A binder to this site on the DUF4926 domain-containing protein of an Acidobacteriota bacterium faced a mixed chemical problem: covering hydrophobic side chains on the target's strands while accommodating the charged and polar groups among them. All structures and outcomes here were computed from predicted interfaces, not measured.

Target sequence: MEIPSKVSIFNKTLEMKGKPGMLIAVNDTGGYYEVVMEVQQRNHTVLFPIGETVVIFNEAVPTIAADFEVER

Starting antibody Fv: VH: QVQLVQSGAEVKKPGASVKVSCKASGYTFTYYLIHWVRQAPGQGLEWMGTIIPYFGSANYAQKFQGRVSMTRDTSTSTVYMELSSLRYEDTAVYYCARGEPILGLALNENGPYGIDYWGQGTLVTVSS VL: QSVLTQPASVSGSPGQSITISCTGTSSDVGSYDYVSWYQQHPGKAPKLMIYEDDLRPSGVSSRFSGSKSGNTASLTISGLQAEDEADYYCFSSLRGLRYVFGGGTKLTVL

A model of the two together, with the target as the first chain:
Amino acid sequence: MEIPSKVSIFNKTLEMKGKPGMLIAVNDTGGYYEVVMEVQQRNHTVLFPIGETVVIFNEAVPTIAADFEVER
Amino acid sequence: QVQLVQSGAEVKKPGASVKVSCKASGYTFTYYLIHWVRQAPGQGLEWMGTIIPYFGSANYAQKFQGRVSMTRDTSTSTVYMELSSLRYEDTAVYYCARGEPILGLALNENGPYGIDYWGQGTLVTVSS
Amino acid sequence: QSVLTQPASVSGSPGQSITISCTGTSSDVGSYDYVSWYQQHPGKAPKLMIYEDDLRPSGVSSRFSGSKSGNTASLTISGLQAEDEADYYCFSSLRGLRYVFGGGTKLTVL
């Protein structure tokens, strides 16, 4: 999982059906993803609960390939 | 009709603790941040910390780290700020204030991304 | 350690324009490190005047405008009126859901 990354956010309770954003942090202790999303033509940080949110990675923003990540 | 109603004024001795409550109404409590801000007599506004009610987690200004605790009760839409080891310089008016929307559904609410509603303030006086 | 620096006081005559600056110590922060501005009259809670650097909430006079360039945000008040005499604070979001107020500026209308 590369950060930052362009993502699509799915969350049934929050009615997100593939909403685009930029994943900038994962707060495991707090239990949320930090995602920058466009709101009324301006970017804002939005939080999503980890256990209730599906994050689909569309592409990594400037990154080195992580071919050593074996647990996949 | 957004409203933040705080508990009443308190007088405390040095070394004691104080817990101020702030009951929110008129909006979806868990979708917005709540800030705690204080103002000592004749002084400026000072950010103490922010609680994220949906998750129950908080971030504190470094100055207060270790002395402040912010909690919430979602069933009553209430946040709490507890300040321990009180000193004379902690005498101030303490405000709770609604911050920006932070959860996905709040993106459809057209509130400003600023502190748009403030509690009435709670005077805490630390004296012998 | 984040600090927002404002002048301690500014003054102007009725009808003039004045600008209050707010300068951060960090540059090139995240894409949404927005500044907001608050007016506070004595004995009252602050009132939101400008948010997201340059947006004005409903009910705030168009005499108030905000801007930001580099690490400096500015609040401009045109057509000064006696009721504009108040304390003014900038407030910035920081990384990690942390925040900071500027030290405040006392505006006197002479």
């Amino acid at each position: 999982m590369e950060i930052p990354s362009k993502v699509s956010i799915f969350n049934k309770t929050l009615e997100m059906k593939g909403k685009p954003g930029m994943l900038i942090a994962v707060n495991d202790t707090g239990g949320y993803y930090e995602v920058v999303m466009e709101v009324q033509q301006r970017n804002h940080t939005v939080l999503f609960p980890i256990g209730e949110t599906v994050v689909i990675f569309n592409e990594a923003v400037p990154t080195i390939a992580a071919d050593f990540e074996v647990e996949r | 009709q957004v409203q933040l109603v705080q508990s009443g004024a308190e007088v405390k001795k040095p070394g004691a603790s104080v817990k101020v409550s702030c009951k929110a109404s008129g909006y979806t409590f868990t979708y917005y941040l709540i800030h705690w801000v204080r103002q000592a007599p004749g002084q400026g506004l000072e950010w103490m910390g922010t609680i994220i009610p949906y998750f129950g987690s908080a971030n504190y200004a470094q100055k207060f780290q270790g002395r402040v605790s912010m909690t919430r009760d979602t069933s009553t839409s209430t946040v709490y700020m507890e300040l321990s080891s009180l000193r004379y310089e902690d005498t101030a008016v303490y405000y709770c204030a609604r911050g920006e929307p932070i959860l996905g559904l709040a993106l459809n609410e057209n509130g400003p991304y600023g502190i748009d509603y403030w509690g009435q303030g709670t005077l805490v006086t630390v004296s012998s | 350690q984040s600090v927002l620096t404002q002048p301690a006081s500014v003054s102007g005559s009725p009808g003039q324009s004045i600008t209050i600056s707010c300068t951060g110590t960090s540059s090139d922060v995240g894409s949404y490190d927005y500044v907001s501005w608050y007016q506070q009259h004595p004995g009252k809670a602050p009132k939101l005047m400008i948010y997201e650097d340059d947006l004005r909430p409903s009910g705030v006079s168009s005499r108030f405008s905000g801007s930001k360039s580099g690490n400096t945000a500015s609040l401009t008040i045109s057509g000064l009126q006696a009721e504009d005499e108040a304390d003014y604070y900038c407030f910035s979001s920081l990384r990690g859901l942390r925040y900071v107020f500027g030290g405040g500026t006392k505006l006197t209308v002479l």

The prefixes H: and L: mark the binder's heavy and light chains, each numbered sequentially; unprefixed residues are the target's.

Initially, H:I52, H:Y54 and H:F55 in CDR-H2 covered the patch around Y32, L47 and P49, and H:I102 in CDR-H3 paired its backbone with that of L47. In CDR-L2, L:E52 and L:D54 formed salt bridges with R42.

## Mutant 1

Changing S to V at H:57, L to M at H:105 and Y to L at L:32 left the ranking about level. Both heavy-chain positions still only grazed the target, while the light chain's lost packing against V36 and L47 carried no evident net cost.

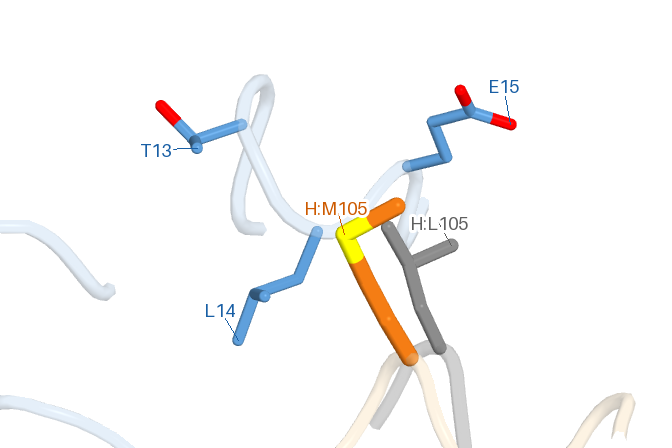
L to M at H:105 near T13, L14 and E15, with the old side chain gray, the new orange and target residues blue. Dashes in these pictures mark polar contacts in a single prediction; some don't hold up in repeat predictions, and the text doesn't count them.

## Mutant 2

With L to P at H:105 and Y to L at H:113, predicted binding hardly moved. The proline and H:L103 settled against L14, and H:L113 kept the tyrosine's contact with H44, though L:Y34 lost its own. The starting design remained the incumbent.

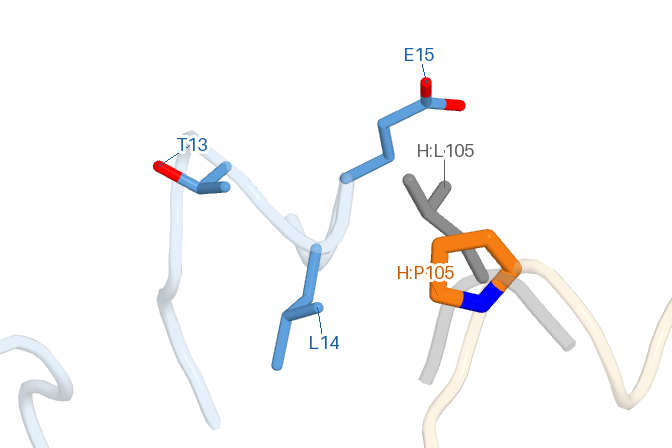
L to P at H:105, beside T13, L14 and E15.

## Mutant 3

Combining I to V at H:102, L to P at H:105 and G to H at L:96 was predicted to stabilize the complex. Where glycine had made no lasting contact, L:H96 lay against E34 and hydrogen-bonded to it. H:V102 preserved the backbone pairing with L47, and the proline merely brushed L14. Giving the carboxylate a polar partner seemed the likeliest benefit, although no edit was isolated. All three were carried forward.

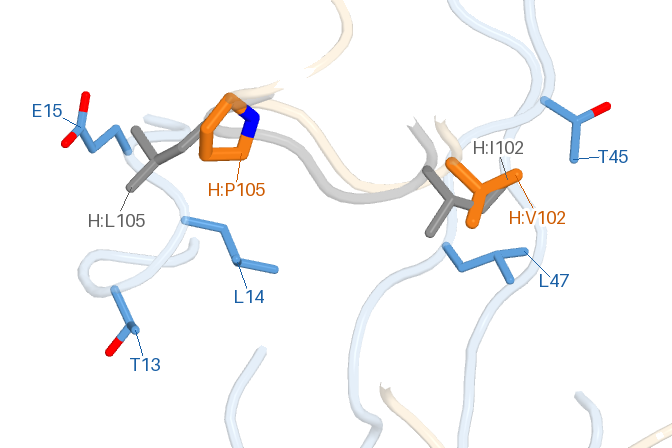
I to V at H:102 and L to P at H:105, with L14, T45 and L47.

## Mutant 4

The edits F to P at H:55, L to Y at H:107 and E to Q at L:52 ranked far worse. The phenylalanine had spanned G31, Y32, L47, F48 and P49, whereas proline scarcely reached G30. Neutral glutamine kept the hydrogen bonds but lost the salt bridge and packing with R42. H:107 traded V39 and V46 for M16 and K19, and the binder shifted.

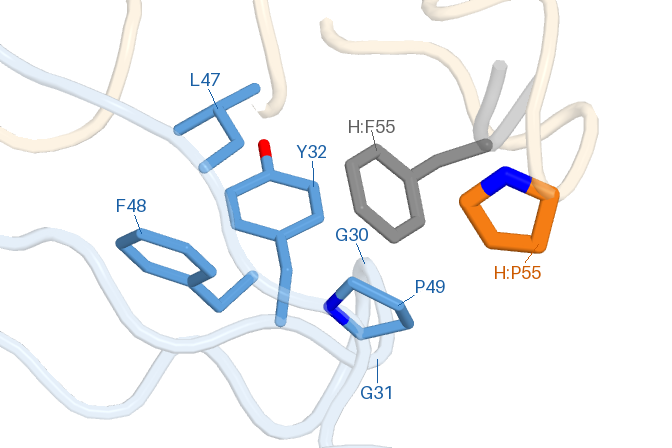
F to P at H:55, among Y32, L47, F48 and P49.

## Mutant 5

Predicted binding was weaker after E to A at L:52 and L to F at L:97. Alanine retained only the backbone hydrogen bond to R42, surrendering glutamate's side-chain hold on R42 and H44. That loss may have outweighed the phenylalanine's added reach beyond L47 to E34 and T45.

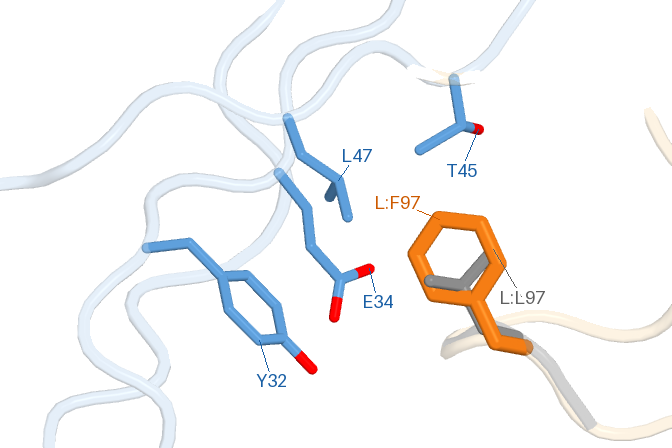
L to F at L:97, near E34, T45 and L47.

## Mutant 6

Introducing S to D at H:57, L to R at H:107 and Y to R at L:34 was predicted to destabilize the complex. H:R107 gave up V46 and brought a positive charge near K19, a plausible source of repulsion. L:R34 lost the tyrosine's hydrogen bond to the N43 backbone. A new bond from H:D57 to Y32 apparently could not compensate.

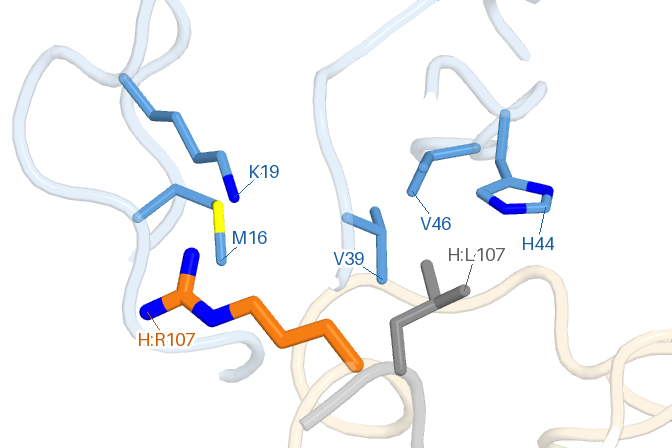
L to R at H:107, with K19, V39 and V46.

## Mutant 7

This mutant, with I to L at H:52, V to I at H:102 and Y to E at H:113, ranked lower. H:L52 kept Y32 but lost L47, suggesting that branching mattered even at equal size. H:I102 preserved the valine's contacts. In a shifted pose, H:E113 gained a hydrogen bond to H44 while L:E52 lost one.

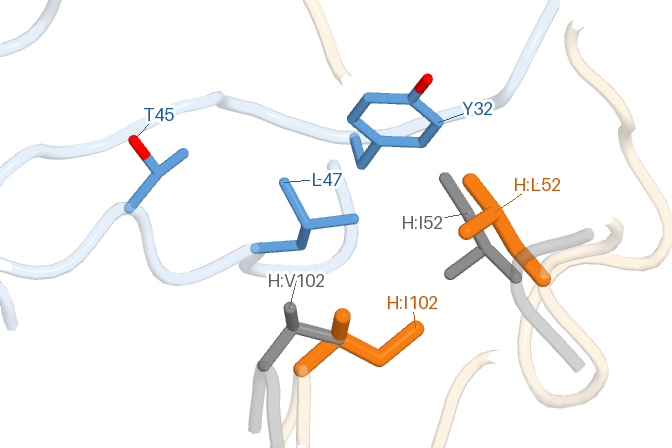
V to I at H:102 and I to L at H:52, near Y32, T45 and L47.

## Mutant 8

Together, N to Y at H:108, E to L at L:52 and L to P at L:97 made predicted binding much weaker. L:L52 could form no salt bridge and did not rest against R42, while L:P97 let go of L47. These losses probably outweighed the new contact between H:Y108 and V39.

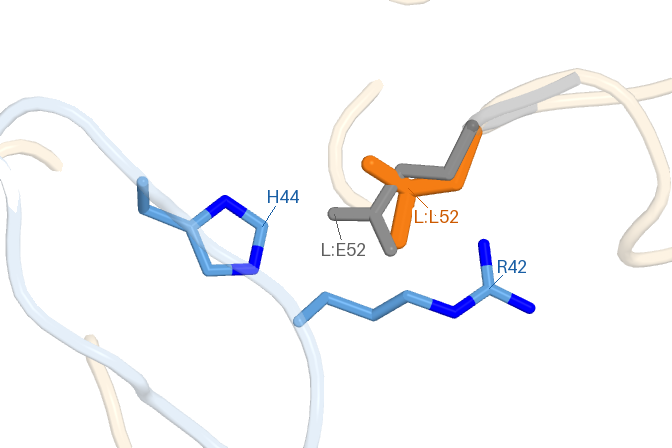
E to L at L:52, beside R42 and H44.

## Mutant 9

The ranking held steady with S to G at H:57, L to I at H:107 and Y to F at L:32. Glycine shed only glancing contacts, isoleucine kept V46 but not V39, and L:F32 leaned more firmly on N43. These small exchanges seemed to balance, and none was kept.

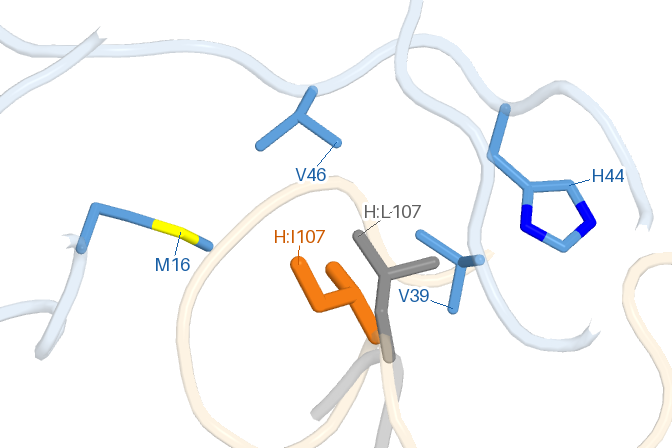
L to I at H:107, near V39 and V46.

## Mutant 10

Pairing L to F at H:107 with Y to F at L:34 roughly tied with the incumbent, which stayed. H:F107 added M16 to V39 and V46. Without its hydroxyl, L:34 exchanged the N43 hydrogen bond for packing against R42 and H44, so broader contact brought no clear gain.

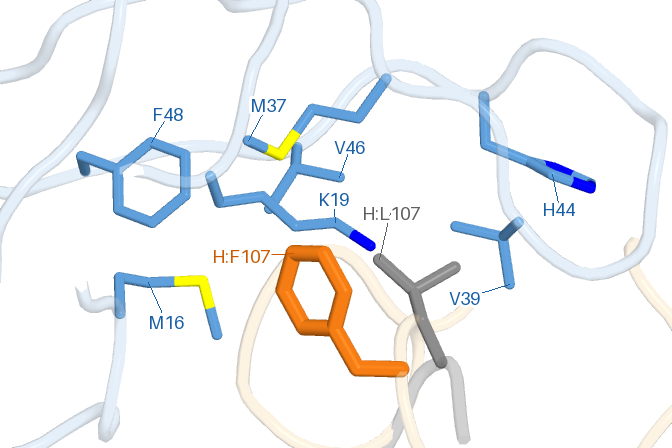
L to F at H:107, among M16, V39 and V46.

## Mutant 11

After L to I at H:103, Y to N at H:113 and E to Y at L:52, predicted binding was essentially unchanged. H:I103 still covered L14, while H:N113 largely withdrew from H44. L:Y52 lacked the salt bridge but still lay along R42 and hydrogen-bonded to H44, hinting that an aromatic ring could replace charge beside an arginine.

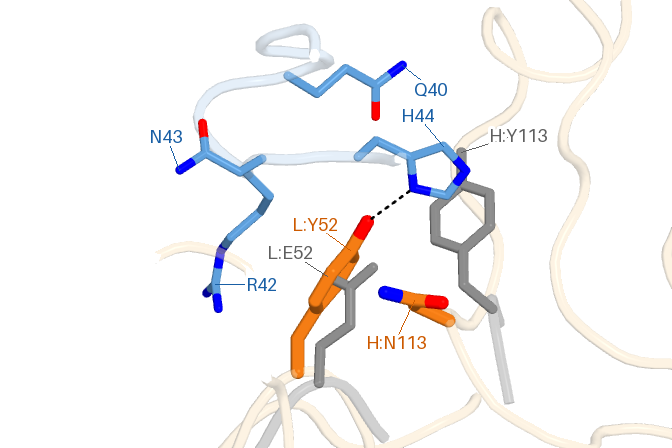
E to Y at L:52 and Y to N at H:113, with R42 and H44.

## Mutant 12

The combination of P to W at H:101, V to M at H:102 and L to H at L:55 ranked worse. Tryptophan reached V39, methionine added T45 while preserving the L47 pairing, and histidine stayed against R42. The contacts did not explain the decline.

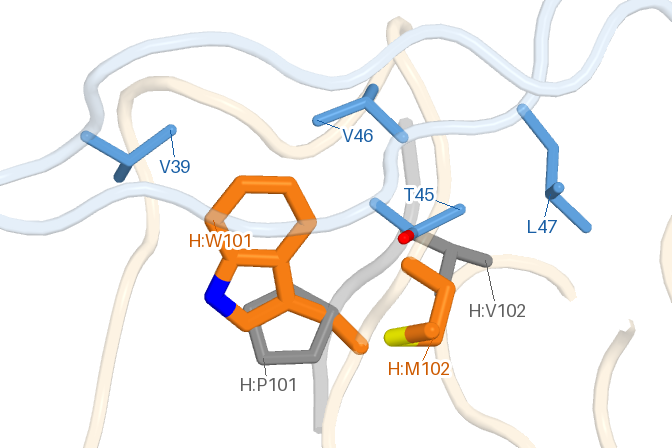
V to M at H:102 and P to W at H:101, near V39, T45 and L47.

## Mutant 13

Changing F to S at H:55, V to I at H:102 and Y to L at L:34 was predicted to destabilize the complex greatly. Serine offered a hydrogen bond to the G30 backbone in place of the ring's broad hydrophobic coverage. L:L34 lost the N43 bond, the binder moved, and H:L107 left V39 and V46. As in mutant 4, removing H:F55 was the leading suspect.

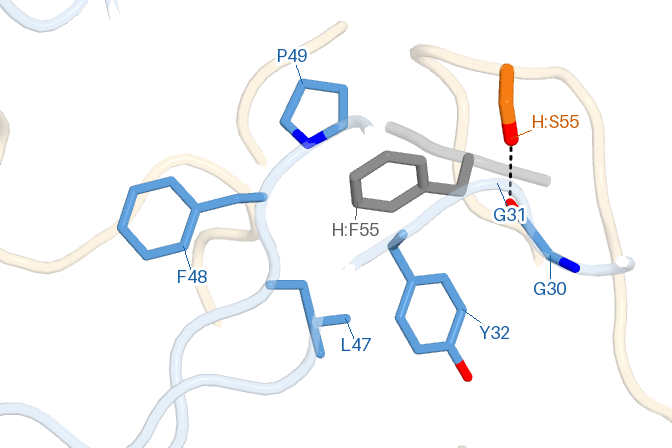
F to S at H:55, with G30, Y32, L47 and P49.

## Mutant 14

Predicted binding grew stronger with G to W at H:104 and E to W at L:52. Glycine had only skimmed M16 and V46, but H:W104 spread across L14, M16, K19, M37 and V46, plausibly burying nonpolar surface that had lain uncovered. L:W52 gave up the salt bridge and the hydrogen bond to H44, yet rested against Q40, R42 and H44. Both tryptophans entered the incumbent.

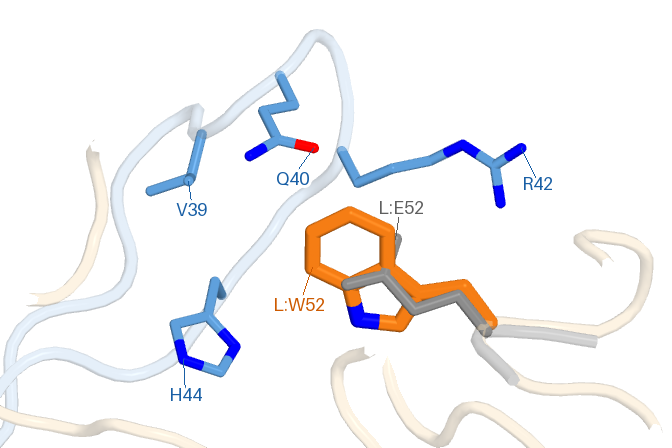
E to W at L:52, beside Q40, R42 and H44.

## Mutant 15

The edits Y to D at H:113, D to Y at L:28 and Y to P at L:32 made little difference to the ranking. Aspartate replaced packing against H44 with a hydrogen bond. L:Y28 found no steady partner, and L:P32 abandoned N43, E69 and V70, suggesting that those CDR-L1 contacts contributed little.

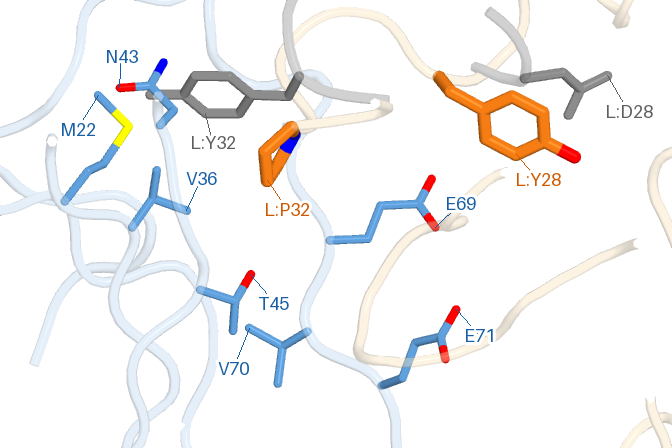
Y to P at L:32 and D to Y at L:28, with N43, E69 and V70.

## Mutant 16

With Y to S at H:113, S to R at L:26 and W to E at L:52, the design ranked higher. The restored glutamate recovered its salt bridge to R42 and hydrogen bond to H44. H:S113 released H44, and L:26 had no stable contact before or after. As the pose adjusted, H:W104 gained V39 and a hydrogen bond to the E15 backbone. Either the renewed charge pairing or the reseated loop could have helped, and all three edits were retained.

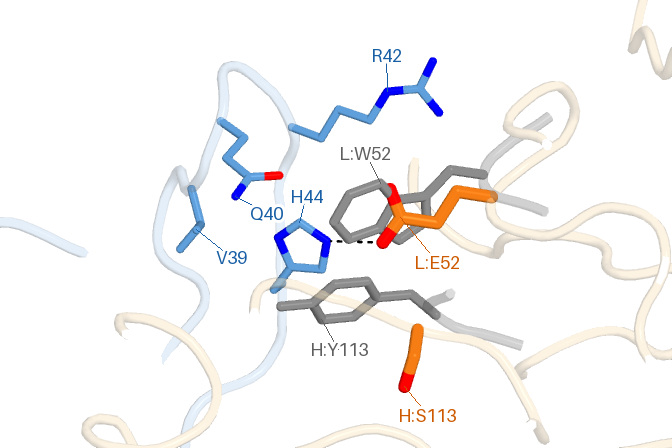
W to E at L:52 and Y to S at H:113, with R42 and H44.

## Mutant 17

Introducing Y to L at H:31, Y to N at H:54 and L to P at H:103 left predicted binding far weaker. All three original residues had touched L14, H:Y31 only lightly, and none of their replacements did. Uncovering this leucine was a likely cost, alongside H:F55 losing G31 and F48 and H:W104 losing its bond to E15.

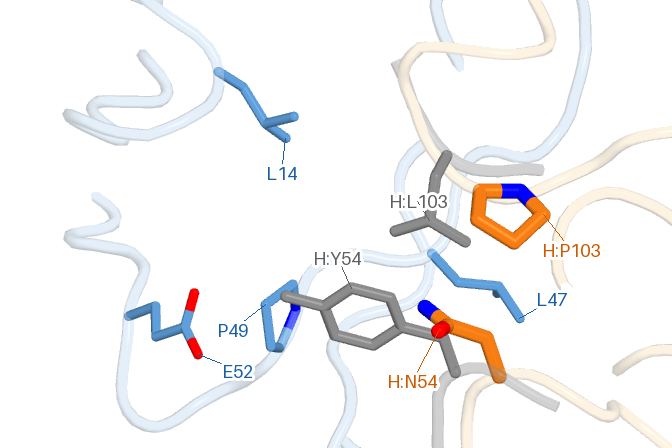
L to P at H:103 and Y to N at H:54, with L14, L47 and P49.

## Mutant 18

The pair V to I at H:102 and P to L at H:112 ranked lower. Both kept their contacts, and isoleucine added T45, but H:Y54 and H:L103 slipped off L14 and H:F55 off F48. Extra bulk may have displaced these neighbours.

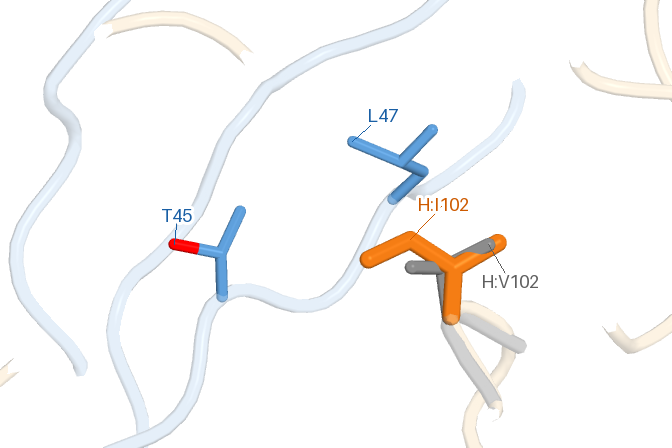
V to I at H:102 near T45 and L47, with the old binder laid onto the new pose.

## What the predictions favored

Mutant 16 was the best design and ranked far above the start. It carried H:V102, H:W104, H:P105, H:S113, L:R26 and L:H96, with L:52 back at its original glutamate.

Final sequence: VH: QVQLVQSGAEVKKPGASVKVSCKASGYTFTYYLIHWVRQAPGQGLEWMGTIIPYFGSANYAQKFQGRVSMTRDTSTSTVYMELSSLRYEDTAVYYCARGEPVLWPALNENGPSGIDYWGQGTLVTVSS VL: QSVLTQPASVSGSPGQSITISCTGTRSDVGSYDYVSWYQQHPGKAPKLMIYEDDLRPSGVSSRFSGSKSGNTASLTISGLQAEDEADYYCFSSLRHLRYVFGGGTKLTVL

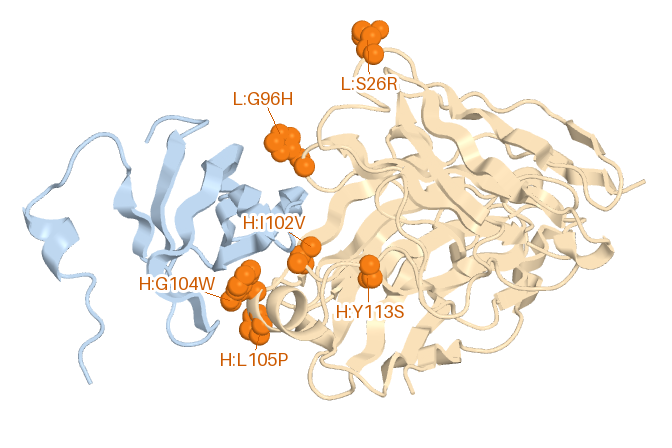
The final complex, with the target pale blue, the binder pale orange and side chains differing from the start as orange spheres.

Because edits always came in groups, each position's preference remained an inference. The predictions favored hydrophobic coverage by the heavy chain: H:I52 and aromatic H:F55 over Y32 and L47, H:Y54 and H:L103 on L14, a large ring at H:104 near M16, and a nonpolar H:107 against V39. Compact valine suited H:102, whose backbone paired with L47.

On the light chain they favored polar partners: histidine at L:96 for E34, and glutamate at L:52 for R42 and H44, alongside L:D54. Aromatic rings that stayed against R42 were also tolerated at L:52, while H:113 and L:32 accepted varied side chains.

The predictions argued against shrinking H:55, uncovering L14, enlarging H:102, placing positive charge near K19, or giving L:52 a side chain that neither paired with R42's charge nor lay against it.